Side-chain swaps in a minibinder against a bacterial dUTPase

The target is deoxyuridine 5'-triphosphate nucleotidohydrolase from Bacteroides thetaiotaomicron.

Target sequence: MNVQVINKSKHPLPAYATELSAGMDIRANLSEPITLAPLQRCLVPTGIYIALPQGFEAQVRPRSGLAIKKGITVLNSPGTIDADYRGEVCIILVNLSSEPFVIEDGERIAQMVIARHEQAVWQEVEVLDETERGAGGFGHTGRG

Starting binder: DNEEEEEFLAFVDQMMSDMKEALDLFEDGEISTEELRAMVRNIEEKLEAFLAGLTDKELVFLLRIMWAHMLEDVEEAIAENQ

Structure prediction before any mutation:
Amino acid sequence: MNVQVINKSKHPLPAYATELSAGMDIRANLSEPITLAPLQRCLVPTGIYIALPQGFEAQVRPRSGLAIKKGITVLNSPGTIDADYRGEVCIILVNLSSEPFVIEDGERIAQMVIARHEQAVWQEVEVLDETERGAGGFGHTGRG
Amino acid sequence: DNEEEEEFLAFVDQMMSDMKEALDLFEDGEISTEELRAMVRNIEEKLEAFLAGLTDKELVFLLRIMWAHMLEDVEEAIAENQ
């Protein structure tokens, strides 16, 4: 699908590694490296701004291997980007290891997955529709 | 506080080391998928015991997120070896 993007970074637009990839790699856009000390967190700018179509969100998650190899975690807030958000896409990193982690300009630090979502419209009832499972294995009194 | 943070960092270093060892053995073919899962479960037991002793709720939260990401890496390694 088409997604509007403004690239204010020094780097190429995010891209999928293969046609089968669910996420695209996101690069840090930094004027100088960030050294992330143990137990510190930082907000990493990307220089990327997007406008998602209605009904879609963007989810930010860590690049594979960062937790085990480097002790780095991506916090999920604001890990979900709603369709009406127009601010810069930013990555929140926290270092849980005892070693400093250096984030270089242009380094791939996370991935972004674009996903469809639904908003519920409640239909309030007094009795739920029955299924073969029903409320099944607990306290069921055997009504038909 | 500072003492709990030092204990936290030491635990994380050990957990990273234990997980790297488990994955290395698995990727080298020295242990099976079932043996890898058993090693990961043992690491999880140590994690839960350590978390039970922490008073800083933010450290508990952060370590649980880290663990979730580590489990994702384990499942990825299993899938690639299959």

Every structure and binding outcome here is a computational prediction, not a measurement.

Introducing Val12→Ile, Leu63→Met, Met66→Leu and Glu76→His into the starting binder decreases its predicted affinity. Ile12 and Leu66 keep the old contacts, but Met63 drifts clear of the target, and His76 loses the hydrogen bond to target Ser64. The binder's Phe8 and Met16 also slip off target Leu96 and Ser97, respectively. These losses may outweigh a new contact between binder Leu23 and target Ile68. The starting design remains the current lead.

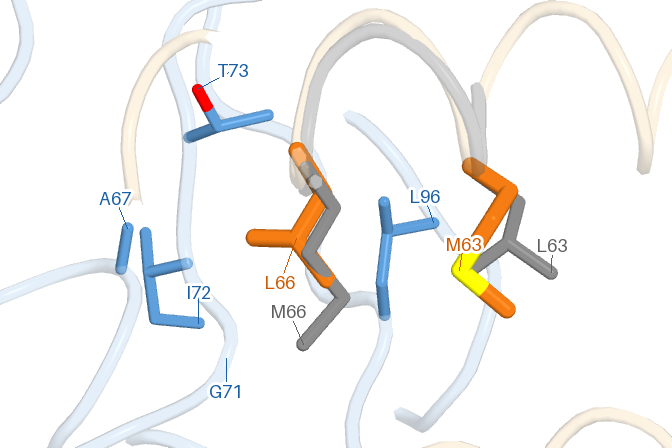
Met66→Leu and Leu63→Met near target Ala67, Gly71, Thr73 and Leu96, with old side chains gray, new ones orange and target residues blue. Dashes in these pictures mark polar contacts in a single prediction; the discussion ignores those that don't recur across predictions.

In silico, the affinity of the Glu58→Phe, Leu62→Ile candidate declines relative to the current lead. Both positions are in the binder's third helix. Phe58 lies against target Arg41 but cannot form glutamate's salt bridge, and Ile62, branched closer to the backbone than leucine, keeps target Leu96 while losing Val94. Either change could be responsible.

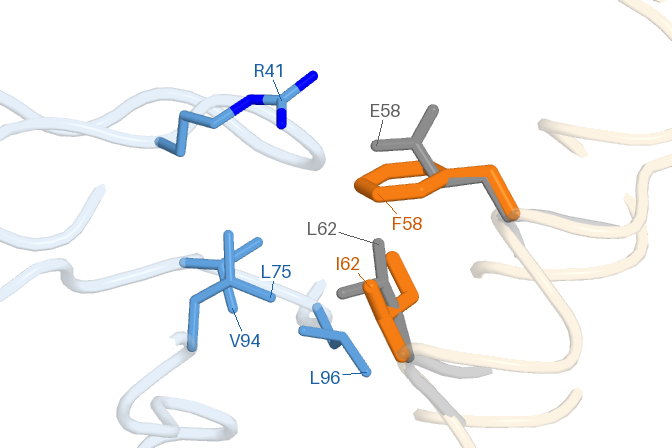
Leu62→Ile and Glu58→Phe beside target Arg41, Val94 and Leu96.

The candidate with Phe8→Glu, Leu9→Ile, Leu62→Phe and Asp73→Asn is predicted to bind far worse. It has no reliable placement, so only the old contacts offer clues. Phe8, in the binder's first helix, covers target Leu39 and Leu96, a greasy surface likely to suit a carboxylate poorly.

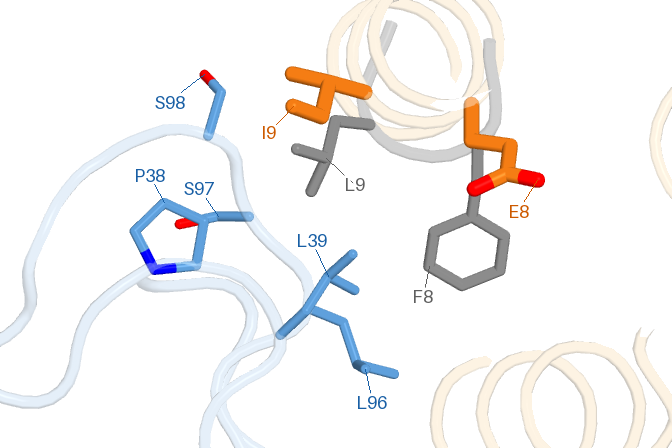
Leu9→Ile and Phe8→Glu, overlaid on the lead's pose, near target Leu39, Leu96 and Ser98.

With Val12→His, Leu62→Trp and Ile65→His, the predicted result is a large loss relative to the current lead. The model cannot settle on a complex. The original aliphatic side chains rest on target Leu96, Val94 and Thr73, where three bulkier, more polar rings may not fit.

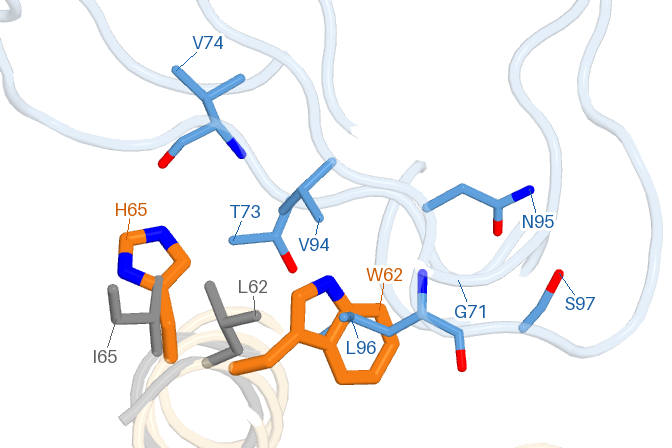
Leu62→Trp and Ile65→His, overlaid on the lead's pose, near target Thr73, Val94 and Leu96.

The Glu5→Ser, Leu9→Phe, Glu58→Gln candidate, modelled with the target, seems a much weaker binder. Its position is uncertain. Neutral Gln58 cannot keep the salt bridge to target Arg41, and Phe9 may crowd the space that leucine fills among target Pro38, Leu39, Ser97 and Ser98.

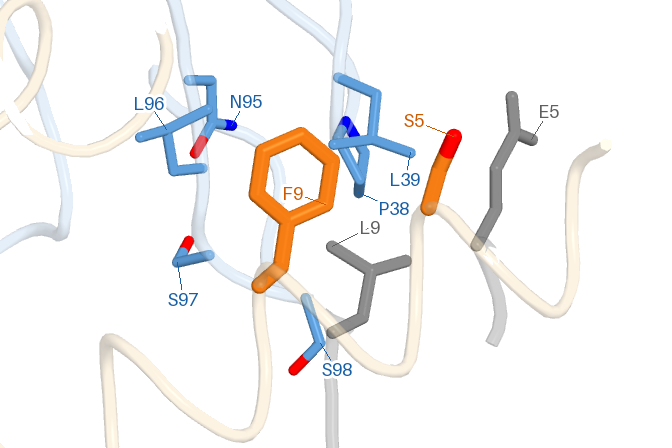
Leu9→Phe and Glu5→Ser, overlaid on the lead's pose, near target Pro38, Leu39 and Ser98.

What Leu9→Val, Lys20→Glu and Met66→Leu do together is boost predicted binding. The smaller Val9 gives up target Pro38 but holds Leu39, Ser97 and Ser98, while binder Asp13 settles against that last serine. Glu20 grazes target Lys69, where a negative charge plausibly suits better than a positive one. Leu66 adds target Thr73, and binder Leu23 reaches target Ile68. Leu66 also appears in the first candidate, so it does not guarantee a gain. This candidate becomes the current lead.

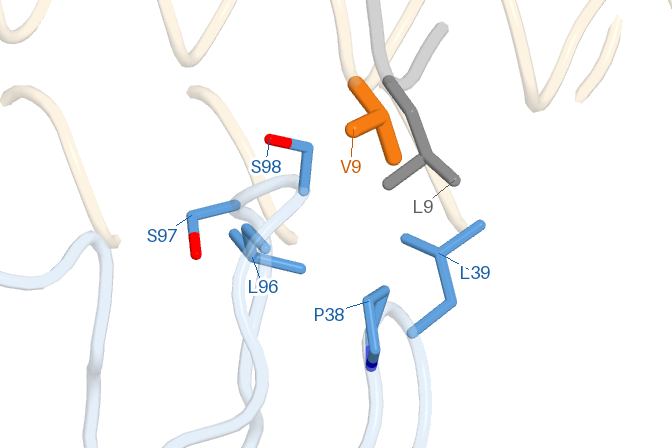
Leu9→Val beside target Pro38, Leu39, Ser97 and Ser98.

Introducing Val12→Ile, Met16→Asp, Glu48→Leu and Leu62→Tyr sharply decreases predicted affinity. No dependable complex emerges. Binder position 48 lies away from the interface, but Met16 stretches over target Lys70, Gly71 and Ser97, which a short, charged aspartate is unlikely to cover. Tyr62 also brings a large ring to leucine's place by target Leu96.

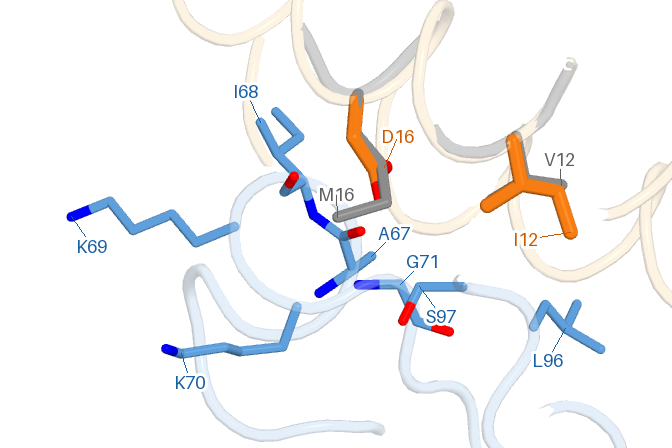
Met16→Asp and Val12→Ile, overlaid on the lead's pose, near target Lys70, Gly71 and Leu96.

In silico, the affinity of the Glu20→Tyr, Glu48→Ser, Leu66→Asp candidate falls far below the current lead's. Its binding mode is unresolved. Leu66 nestles among target Ala67, Gly71, Thr73 and Leu96, and burying a charge there is the likeliest cost, though the swap is not tested alone.

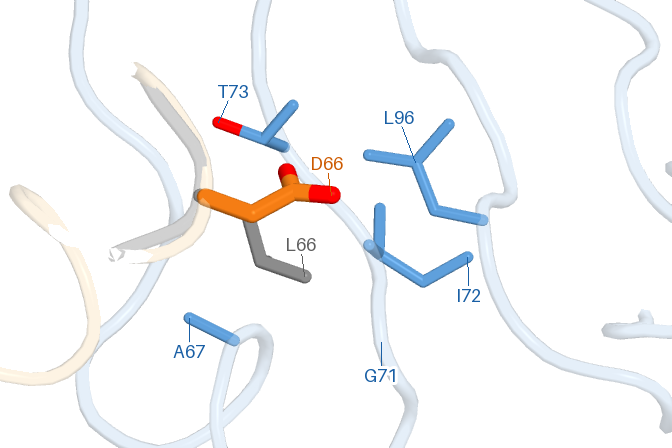
Leu66→Asp, overlaid on the lead's pose, among target Ala67, Gly71, Thr73 and Leu96.

The candidate with Val12→Ala, Glu48→Lys, Arg64→Glu and Glu76→Asp is expected to bind much worse. Ala12 hardly reaches target Leu96, and Asp76, one carbon shorter than glutamate, loses the hydrogen bond to target Ser64. The charge reversals at binder positions 48 and 64 make no lasting target contact, so any part they play is unexplained.

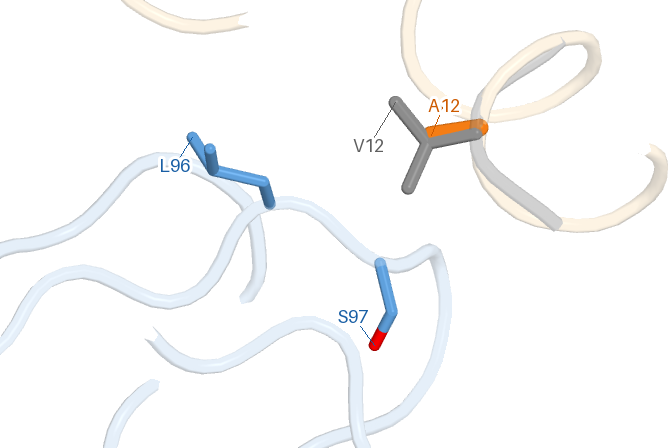
Val12→Ala beside target Leu96 and Ser97.

For Glu20→Ile, His69→Leu, Asp73→Ile and Glu76→Tyr, the computed result is a large loss in binding. The model finds no convincing arrangement. In the lead, binder His69, Asp73 and Glu76 hydrogen-bond to target Thr73, the Gly65 backbone and Ser64, respectively. Putting sizeable, mostly hydrophobic groups at all three may be too much for this polar stretch.

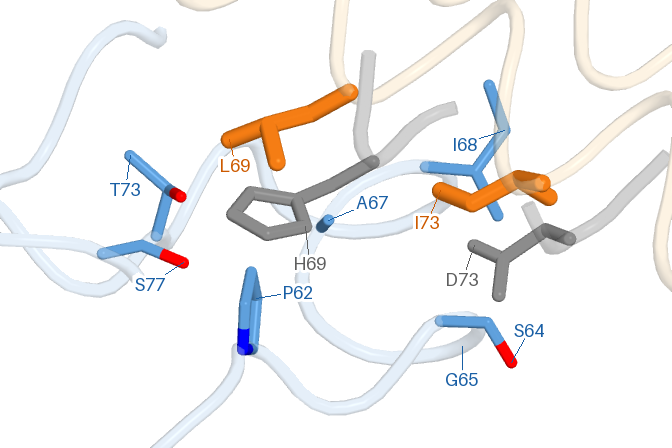
His69→Leu and Asp73→Ile near target Pro62, Ser64, Gly65 and Thr73.

The Met16→Arg, His69→Val candidate, modelled in complex, seems a weaker binder. Arg16 hydrogen-bonds to the backbone of target Ile68 and Lys69, but abandons Gly71 and Ser97 and brings positive charge next to two lysines. Val69 trades the hydrogen bond to target Thr73 for contact with Ala67, and binder Leu23 leaves target Ile68. The new hydrogen bonds apparently do not make up for this.

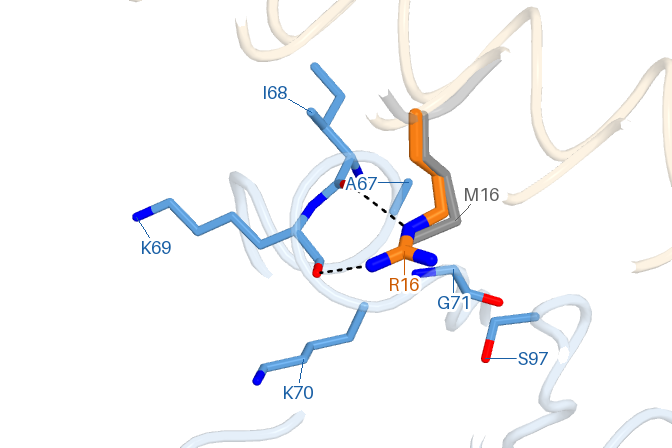
Met16→Arg beside target Ile68, Lys69, Lys70 and Gly71.

What Glu5→Asn, Asp56→Asn, Phe61→Arg and His69→Val do, basically, is raise predicted affinity. Val69 fits against target Pro62, Ser64 and Ala67, and binder Leu62 regains target Val94. Asn5 stays on target Leu39, Asn56 sits in a loop clear of the target, and Arg61 just brushes target Leu75. No swap can take sole credit, but Val69's presence here points toward Arg16 as the previous candidate's problem. This becomes the current lead.

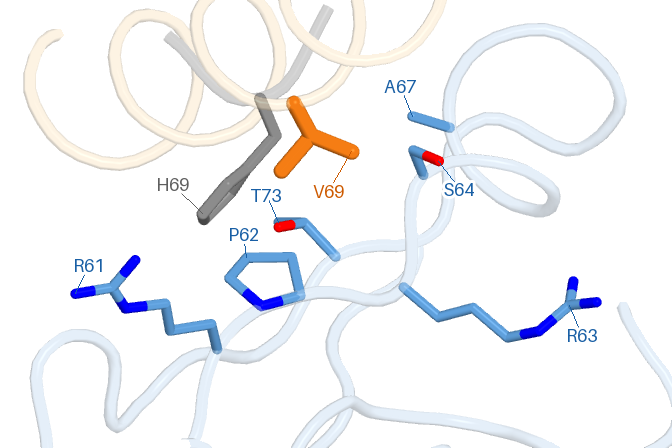
His69→Val beside target Pro62, Ser64, Ala67 and Thr73.

Introducing Val9→Ile, Met16→Pro, Leu66→Lys and Glu72→Asp greatly decreases predicted affinity. No trustworthy placement results. Proline probably distorts the binder's first helix while removing methionine's broad contact with the target, and Lys66 would carry a charge into the niche by target Ala67 and Leu96.

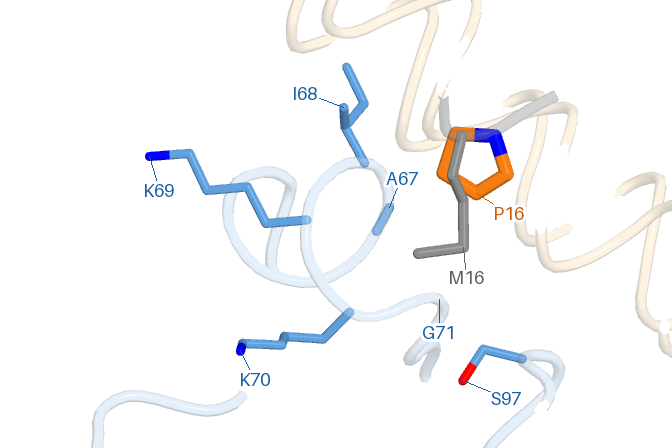
Met16→Pro, overlaid on the lead's pose, near target Ile68, Lys70, Gly71 and Ser97.

In silico, the affinity of the Phe8→Trp, Leu62→Phe candidate declines steeply relative to the current lead. The complex is poorly defined. Both original side chains meet target Leu96, so enlarging them together may overfill that space. Hydrophobicity alone does not seem to be enough.

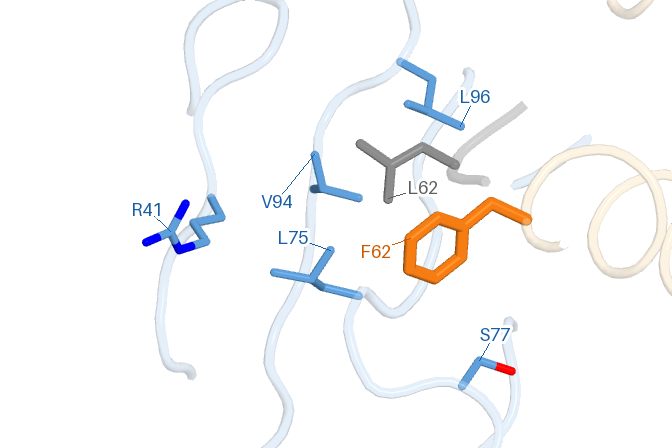
Leu62→Phe near target Leu75, Val94 and Leu96.

The Val69→Ala, Asp73→Gly candidate is predicted to bind better. Ala69 keeps only target Pro62, and Gly73 gives up the hydrogen bond to target Ser64. Elsewhere in the binder, Met16 gains target Lys69, Leu23 returns to target Ile68, and Ile65 moves from target Thr73 to Pro62. Trimming these side chains may let the helices seat more closely, despite glycine's usual cost to helix stability. This candidate is now the current lead.

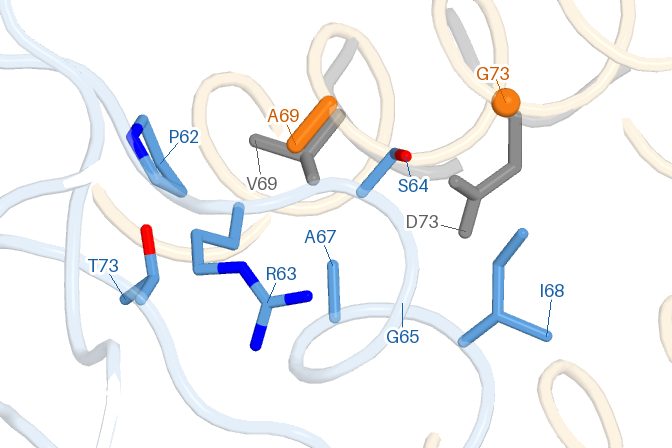
Val69→Ala and Asp73→Gly beside target Pro62, Ser64, Ala67 and Ile68.

With Phe8→Met, Val12→Thr, Asp13→Leu and Glu76→Gln, the predicted result is a large loss against the current lead. Met8 no longer reaches target Leu39, and Leu13 cannot make aspartate's hydrogen bonds to the side chain and backbone of target Ser98. Gln76 still bonds to target Ser64. Thr12 and binder Arg61 gain hydrogen bonds to the backbone of target Leu96 and Leu75, respectively, but these seem not to compensate.

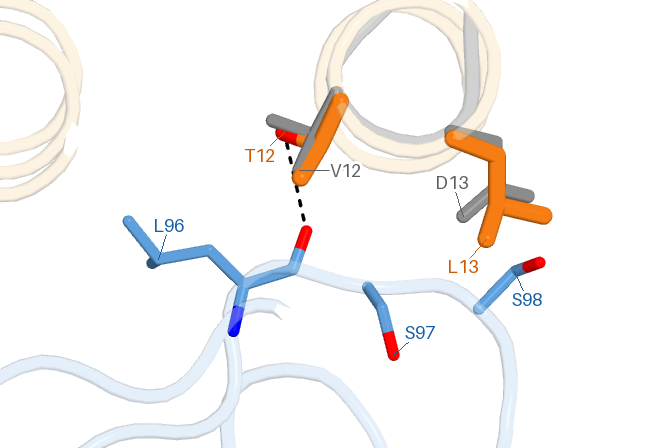
Val12→Thr and Asp13→Leu beside target Leu96, Ser97 and Ser98.

The candidate with Arg61→Pro, Leu62→Thr, Leu63→Ile and Met70→Lys seems, when modelled, a far weaker binder. It cannot be placed with confidence. A proline followed by two beta-branched residues probably destabilizes the third helix, and Lys70 puts a charge where methionine lies against target Ala67 and Ile68.

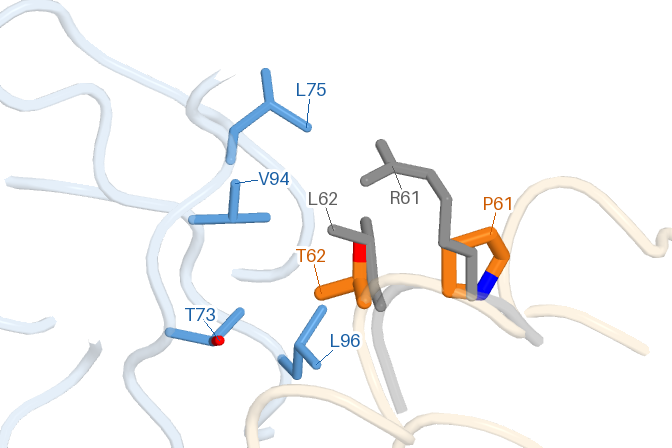
Leu62→Thr and Arg61→Pro, overlaid on the lead's pose, near target Leu75, Val94 and Leu96.

What Phe8→Met, Val9→Arg, Leu62→Ala and Ala69→Leu do is cut predicted binding heavily. The model gives no clear pose. Met8 and Ala62 would thin the cover over target Leu96, while Arg9 and Leu69 add bulk where smaller residues have accompanied gains.

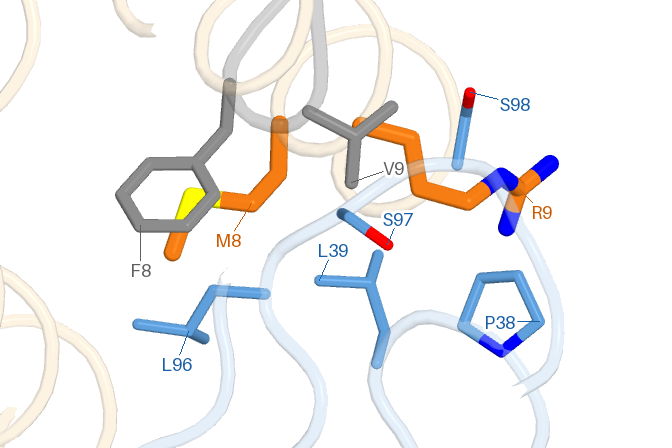
Val9→Arg and Phe8→Met near target Leu39, Leu96 and Ser98.

Introducing Val9→His, Ile65→Lys and Ala69→Asn markedly decreases predicted affinity. All three form hydrogen bonds: His9 to the backbone of target Leu96 and Ser97, Lys65 to that of target Ser77, and Asn69 to target Thr73. However, Lys65 leaves target Pro62, and binder Leu62 and Leu66 lose target Val94 and Thr73, respectively. The polar groups may cost more in lost water and disturbed packing than their bonds return.

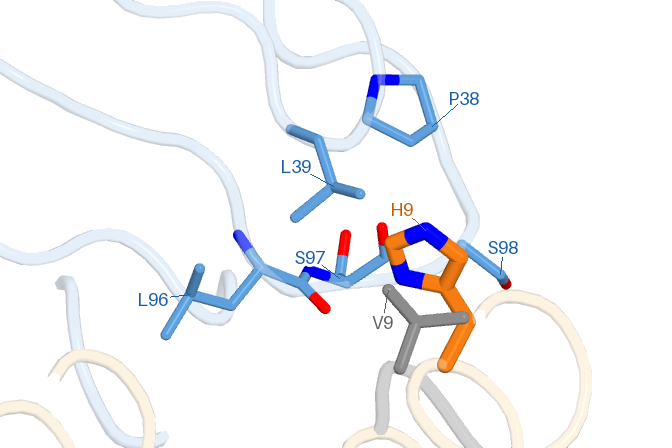
Val9→His beside target Pro38, Leu39, Leu96 and Ser97.

The best design overall is the Val69→Ala, Asp73→Gly candidate, which also carries Glu5→Asn, Leu9→Val, Lys20→Glu, Asp56→Asn, Phe61→Arg and Met66→Leu. Its interface is modelled with confidence, and it is predicted to bind far better than the starting design.

Final binder: DNEENEEFVAFVDQMMSDMEEALDLFEDGEISTEELRAMVRNIEEKLEAFLAGLTNKELVRLLRILWAAMLEGVEEAIAENQ

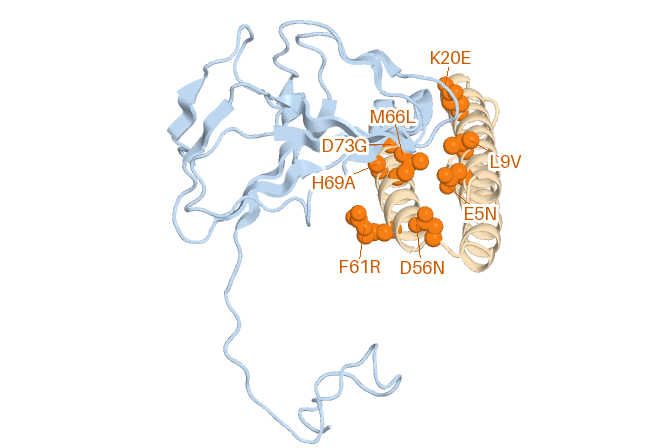
The final complex, with the target pale blue, the binder pale orange and side chains that differ from the start as orange spheres.

The predictions favor a closely fitted hydrophobic face on the binder's first and third helices, though swaps are always made in groups, so each preference is an inference. Binder Phe8, Val12, Leu62 and Leu66 surround target Leu96, and every candidate that replaces Leu62 fares worse. Binder Met16, Met19, Leu23 and Met70 supply nonpolar contact around target Ile68. Compact side chains are favored at binder positions 9, 69 and 73: valine by target Leu39, alanine by Pro62 and glycine by Ser64, with binder Ile65 also resting on that proline.

Around this face, the predictions favor acidic binder residues: Asp13 for target Ser98, Glu58 for Arg41, Glu76 for Ser64, Glu20 near Lys69, and Glu72, which hydrogen-bonds to target Gln111 in the final model. They disfavor charges within the hydrophobic face, larger rings around target Leu96, prolines in the helices, and new hydrogen bonds that come at the expense of close packing.